The target is a PqqD family peptide modification chaperone from an Actinomycetes bacterium.

Target sequence: MVIWSRAGNVLWRSVPGYLVLATDGGTPSEVFGSGSEVWELLQHPVETEALVTALAEAYSTTVELVRPAVERLLEQLLAGGYVEQTG

Starting nanobody, numbered sequentially: QVQLVESGGGLVQPGGSLRLSCAASGSISSLHIVGWYRQAPGEQRESVASMPSSGGTRYADSVKGRFTISRDNAKNTVALQMNSLKPEDTAVYYCHALRFRRRSFYDYWGQGTQVTVSS

Structure prediction before any mutation:
């Protein structure tokens, strides 16, 4: 069971169509697609399954269709230092 | 301070083409994202195309294959080539830029240029 949360000291801005994130001293990164919605749900620590379920409901689709994109997005955010995971 | 000025809007027949241009008064190389948005009366402003500094371009599904965003760093301009125009493309088009500086993001918007697609 993996819990995700926003890393500390992340600056961000949500615009229509994408999310932009930056850490101290880092180059800003652009995240397209569901990035803004995922980031909003990460205001509080959230388990992977709860996140996937919330997005499937928001987009009126199935967990199976949403999960791969959400997992790729979480990996991208983790690699950039924008989120943390705990087990 | 960056100022953005759009040009190239107008009245065009369905199926026609227009090329919008956005001139920036400041250095475009300092902008992390440049792009085009549009807003029809009574609707929310929506992203049409964007060109982040990280590379790649993004288009709204409704314009893919018909519109092309481009950047000319030497002329300090961003352009939107609009082909196969439809009445649904009628809107005010805005140039947008996003800058990251001093631990903050700044948005810059042009004043807009009207595109009307009508017979």
């Amino acid at each position: 069971m993996v819990i995700w949360s926003r890393a500390g000291n992340v600056l961000w801005r949500s615009v229509p169509g994408y999310l932009v994130l930056a850490t101290d001293g880092g180059t800003p990164s652009e995240v397209f697609g569901s990035g803004s919605e995922v980031w909003e749900l990460l205001q509080h620590p959230v388990e992977t399954e709860a996140l996937v379920t919330a997005l499937a409901e928001a987009y009126s689709t199935t967990v199976e269709l949403v999960r791969p994109a959400v997992e790729r997005l979480l990996e991208q955010l983790l690699a950039g230092g924008y989120v943390e995971q705990t087990g | 301070q960056v100022q953005l000025v759009e040009s190239g809007g107008g009245l065009v027949q369905p199926g026609g083409s227009l090329r919008l241009s956005c001139a920036a008064s400041g250095s475009i190389s300092s902008l992390h994202i440049v792009g085009w948005y549009r807003q029809a009366p009574g609707e929310q402003r929506e992203s049409v195309a964007s060109m982040p500094s990280s590379g790649g371009t993004r288009y709204a599904d409704s314009v893919k294959g018909r519109f092309t965003i481009s950047r000319d760093n030497a002329k300090n301009t961003v352009a939107l080539q609009m082909n196969s125009l439809k009445p649904e493309d009628t809107a005010v088009y805005y140039c947008h830029a996003l800058r990251f500086r001093r631990r903050s993001f700044y948005d810059y918007w042009g004043q807009g240029t009207q595109v009307t697609v009508s017979s």

All structures and binding changes here are computed predictions, not measurements.

## Mutant 1: I33V, S54P, D107G

The predicted affinity of the I33V/S54P/D107G mutant comes out behind the running best, for now the starting nanobody. Originally, binder Ile33 rests against target Tyr18 and Glu30, Asp107 forms a salt bridge with target Arg13, and Ser54 has no steady partner. Valine shortens the first contact and glycine removes the charge, but the mutant cannot be placed reliably, so blame stays unassigned.

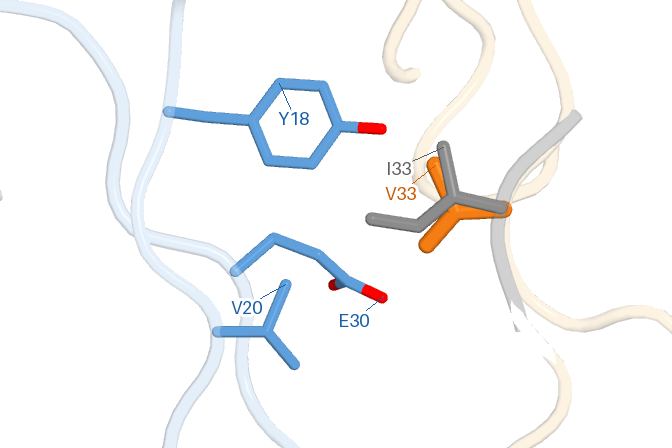
I33V on the earlier pose, with the old side chain gray, the new one orange, and target Tyr18, Val20 and Glu30 blue. These views use one predicted model apiece and draw its polar contacts as dashes; a bond that most other predictions lack is treated as absent in the text.

## Mutant 2: L98I, F100L, D107E

The L98I/F100L/D107E mutant may well bind less tightly than the running best, the model suggests. Binder Leu98 meets target Val20, while Phe100 covers target Leu11, Ala22 and Pro28. The new pose is uncertain, but losing that broad ring or lengthening the acidic side chain at 107 could spoil the fit.

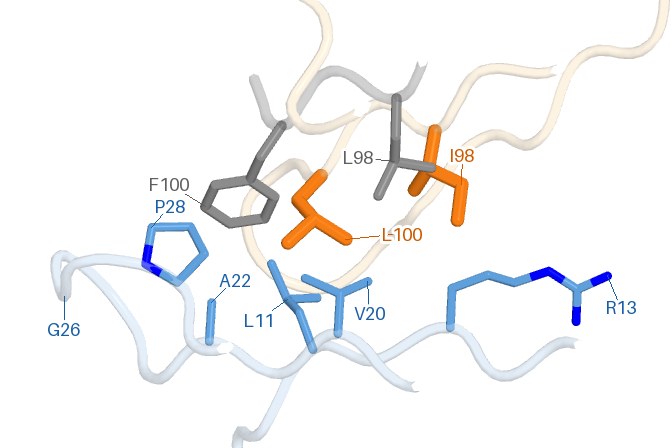
F100L and L98I near target Leu11, Val20, Ala22 and Pro28.

## Mutant 3: S53Y

The binder with S53Y is expected to bind about as avidly as the running best, which stays. Its Ser53 has no steady contact to lose, and no dependable pose shows the tyrosine gaining one.

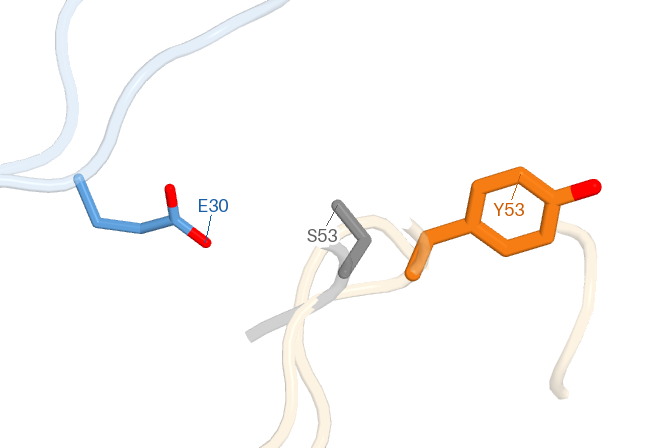
S53Y near target Glu30.

## Mutant 4: R103F, F105H

In this model, R103F and F105H appear to leave the binder worse at binding. Binder Arg103 touches target Leu11 and pairs with target Asp24, while Phe105 nestles among target Leu11, Trp12, Arg13, Val20 and Pro28. The mutant's placement is unresolved. Either the lost charge or a more polar ring on this largely nonpolar patch could be responsible.

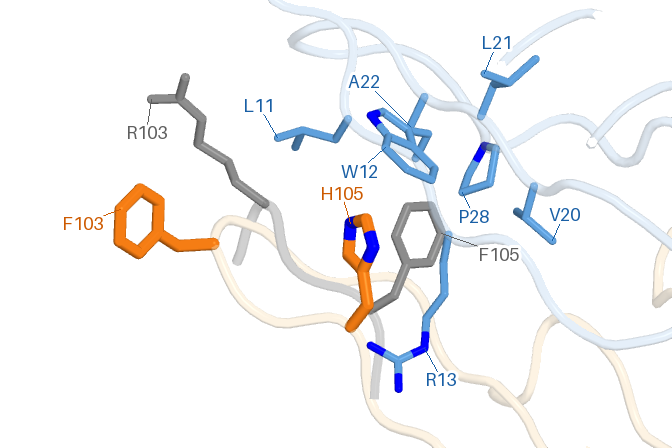
F105H and R103F on the earlier pose, near target Leu11, Trp12, Arg13 and Val20.

## Mutant 5: I33T

The computed affinity of the I33T mutant falls behind the running best. No trustworthy pose emerges, but threonine is shorter and more polar than isoleucine, so it probably covers the target's Tyr18 ring less well.

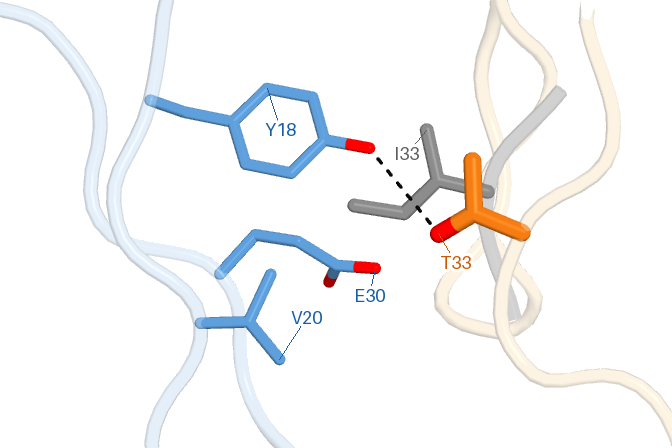
I33T near target Tyr18, Val20 and Glu30.

## Mutant 6: I33L

Taken alone, I33L may well tighten predicted binding, and it becomes the running best. Leucine keeps target Tyr18 and lets go of Glu30. The surrounding interface shifts: binder Ser47 reaches target Val15, binder Pro52 meets target Tyr18, and binder Arg58 hydrogen-bonds to the target's Gly17 backbone. Meanwhile, binder Tyr37 loses target Pro16, hydrogen bond included, and binder Leu98 leaves target Val20. Moving the side chain's branch farther from the backbone may allow a better seating.

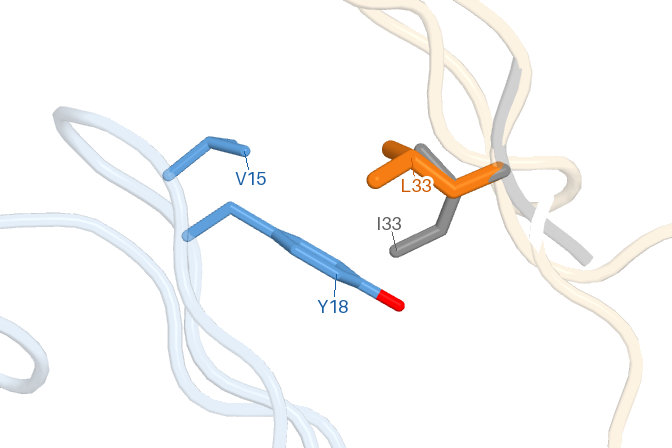
I33L near target Val15 and Tyr18, with the old binder laid onto the new pose.

## Mutant 7: H32L

The binder with H32L should, by prediction, bind far more avidly than the running best, and replaces it. In the first CDR loop, His32 only grazes target Tyr18, Pro28 and Glu30, whereas leucine settles against target Val20. A hydrophobic side chain plausibly suits this exposed strand better than a polar ring.

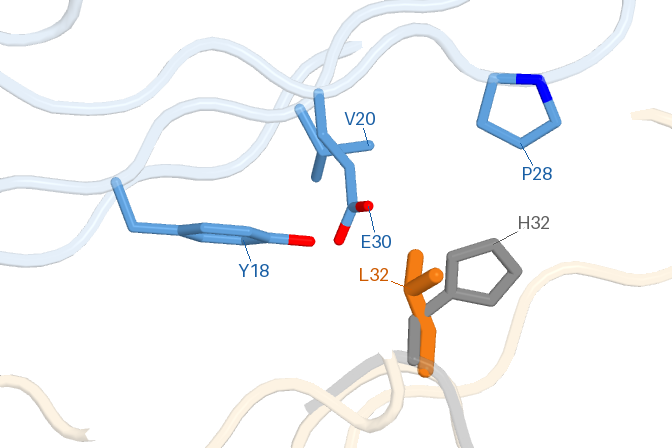
H32L near target Tyr18, Val20, Pro28 and Glu30.

## Mutant 8: F100W, R101A

In this model, F100W and R101A appear to improve binding, and both are carried forward. Binder Phe100 by now touches target Ala22 and Pro28, and the larger tryptophan also reaches Leu11. Neither residue at 101 makes steady contact. Wider nonpolar coverage is a plausible explanation, though the mutations are not tested separately.

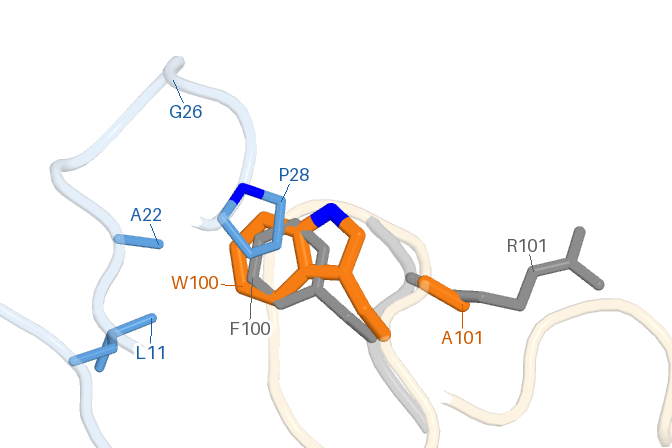
F100W and R101A near target Leu11, Ala22 and Pro28.

## Mutant 9: L33V, S50T, L98E

The predicted affinity of the L33V/S50T/L98E mutant comes out far behind the running best. Binder Leu33 leans on target Tyr18, Ser50 brushes target Val15, and Leu98 now lies against target Arg13. The mutant finds no convincing pose. Shortening residue 33 and putting a charge at 98 are both suspects.

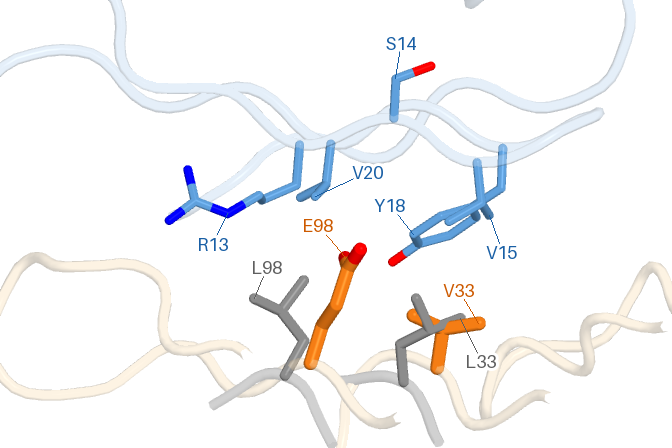
L98E and L33V near target Arg13, Val15, Tyr18 and Val20.

## Mutant 10: P52I

Taken alone, P52I may well loosen predicted binding relative to the running best. Isoleucine keeps proline's contact with target Tyr18 and adds target Phe32. However, binder Arg58 loses that same Phe32, and binder Ser54 loses a hydrogen bond to target Glu30. The bulkier residue may gain its contact at its neighbors' expense.

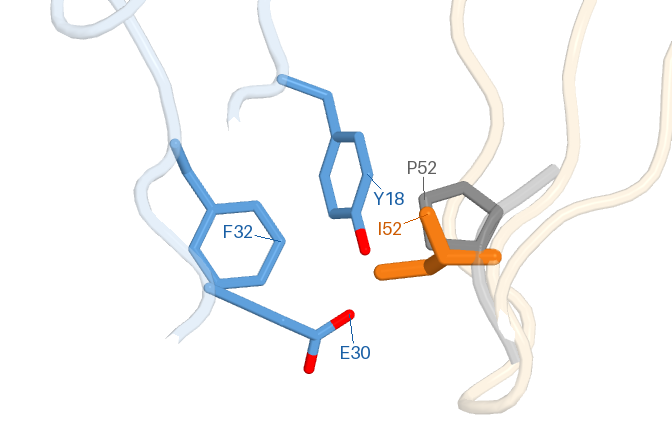
P52I near target Tyr18, Glu30 and Phe32.

## Mutant 11: L98D

The binder with L98D is expected to bind far less avidly than the running best. An acid beside target Arg13 sounds attractive, yet the model cannot settle on a pose. Binder Leu98 probably supplies nonpolar packing that aspartate cannot replace, and burying a charge is costly. This would also fit the earlier mutant containing L98E.

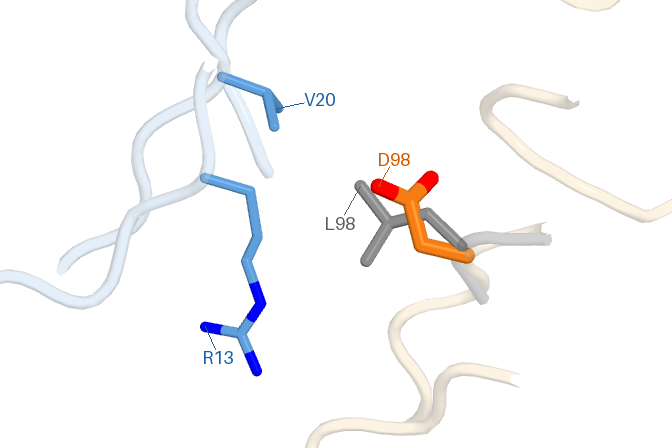
L98D on the earlier pose, near target Arg13 and Val20.

## Mutant 12: P52A, G56R, R58H

In this model, P52A, G56R and R58H appear to strengthen binding, giving a new running best. All lie in the second CDR loop. Ala52 touches target Phe32 as well as Tyr18, and Arg56 reaches Phe32 where glycine had no steady contact. His58 sits against target Pro16 and Gly17, giving up arginine's backbone hydrogen bond and Phe32 contact.

Binder Ser47 moves from target Val15 to Pro16, and binder Ser54 loses its bond to target Glu30. That bond also vanishes with P52I, so its loss alone does not decide the outcome. Better packing around target Phe32 may help, but the credit belongs to the set.

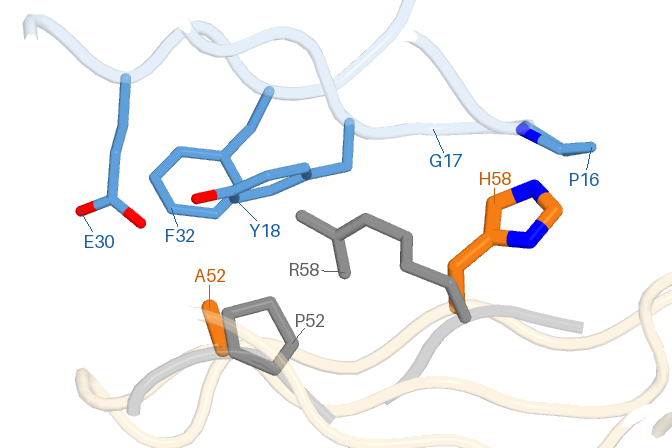
R58H and P52A near target Pro16, Gly17, Tyr18 and Phe32.

## Mutant 13: H58I

The computed affinity of the H58I mutant comes out about even with the running best, so histidine stays. Isoleucine keeps target Gly17 and trades Pro16 for Tyr18 and Phe32. Binder Ala52 loses target Tyr18, and binder Ser47 returns from target Pro16 to Val15. The gains and losses seem to cancel.

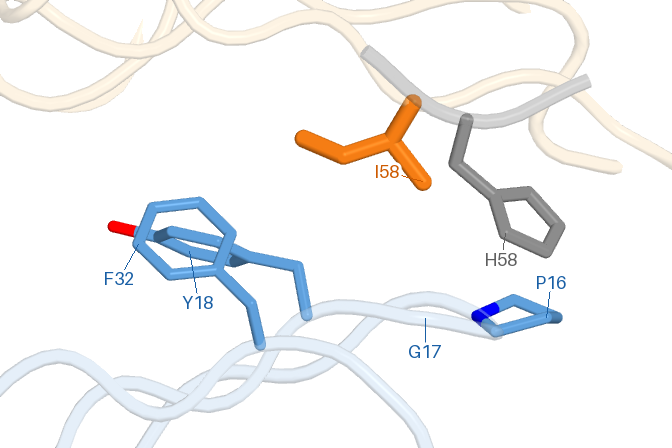
H58I near target Pro16, Gly17, Tyr18 and Phe32.

## Mutant 14: L32V, L98I

The L32V/L98I mutant may well bind as tightly as the running best in the model, and is not kept. Binder Leu32 now only skims target Tyr18, Val20 and Glu30, while valine makes a backbone hydrogen bond to Tyr18. Binder Ile98 preserves leucine's contact with target Arg13. Both positions seem to tolerate a similar aliphatic residue, at least together.

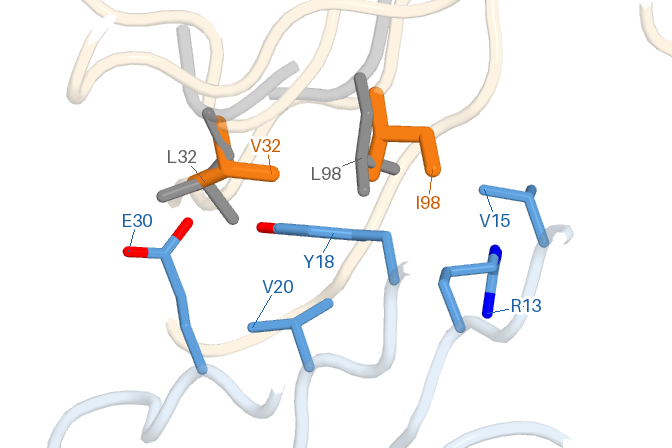
L98I and L32V near target Arg13, Tyr18, Val20 and Glu30.

## Mutant 15: W100N, R103F, F105R

The binder with W100N, R103F and F105R is predicted to bind far less avidly than the running best. Binder Arg103 makes only glancing contact by now, but Trp100 and Phe105 together cover the target's Leu11 and Pro28 patch, and Phe105 adds a backbone hydrogen bond to target Arg13. No reliable pose results. Replacing both rings with polar groups probably strips away much of that packing.

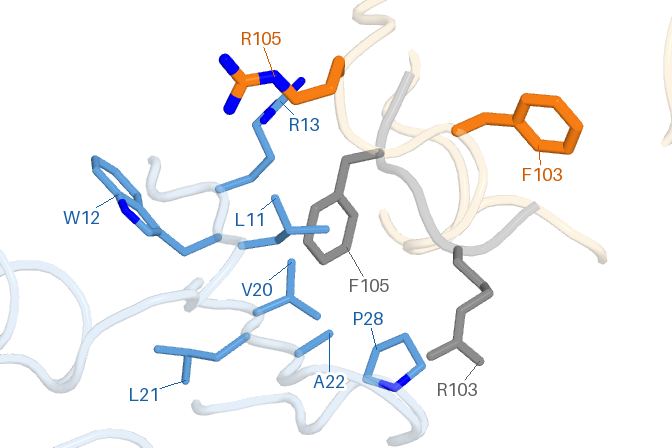
F105R and R103F on the earlier pose, near target Leu11, Trp12, Arg13 and Val20.

## Mutant 16: A52P, W100F, F105R

In this model, A52P, W100F and F105R appear to leave the binder much worse at binding, with its pose undetermined. The first two restore starting residues, beside target Tyr18 and Leu11 respectively. F105R, shared with the previous mutant, is the likelier culprit because it puts a positive charge on a largely nonpolar patch next to target Arg13, though it is never tested alone.

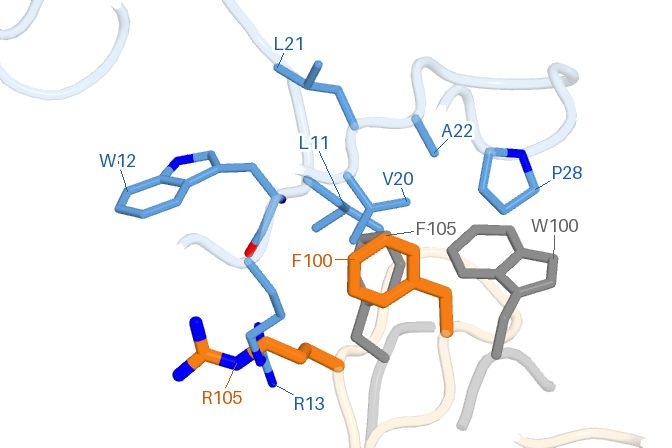
W100F and F105R on the earlier pose, near target Leu11, Arg13, Ala22 and Pro28.

## What this target wants

The best design is mutant 12, carrying H32L, I33L, P52A, G56R, R58H, F100W and R101A. Its modelled interface is confident, and it is predicted to bind far better than the start.

Final sequence: QVQLVESGGGLVQPGGSLRLSCAASGSISSLLLVGWYRQAPGEQRESVASMASSGRTHYADSVKGRFTISRDNAKNTVALQMNSLKPEDTAVYYCHALRWARRSFYDYWGQGTQVTVSS

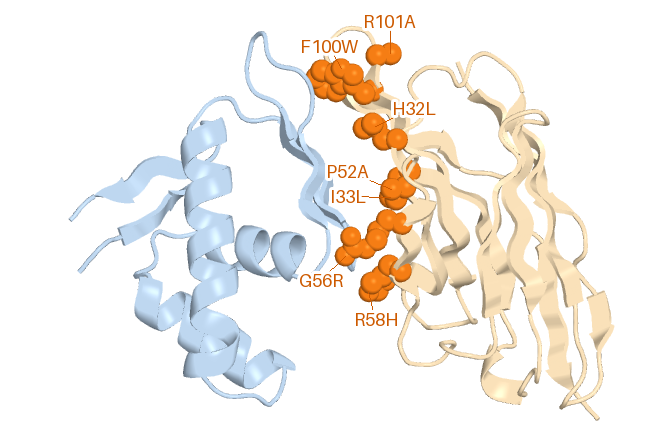
The final complex, with the target pale blue, the binder pale orange and the side chains that differ from the start as orange spheres.

The predictions favor aromatic rings at binder positions 100 and 105, covering target Leu11, Val20, Ala22 and Pro28. Beside target Arg13, they favor an aliphatic residue at binder 98 and retain the salt bridge from binder Asp107. Leucine suits binder 33, against target Tyr18, and an aliphatic residue suits binder 32. Around target Pro16, Gly17 and Phe32, the favored binder combination is a small residue at 52, arginine at 56, and histidine or isoleucine at 58.

The predictions disfavor an acid at binder 98, threonine at 33 and isoleucine at 52. On the evidence of combined mutations only, they also argue against shrinking residue 100 or making 105 polar or charged.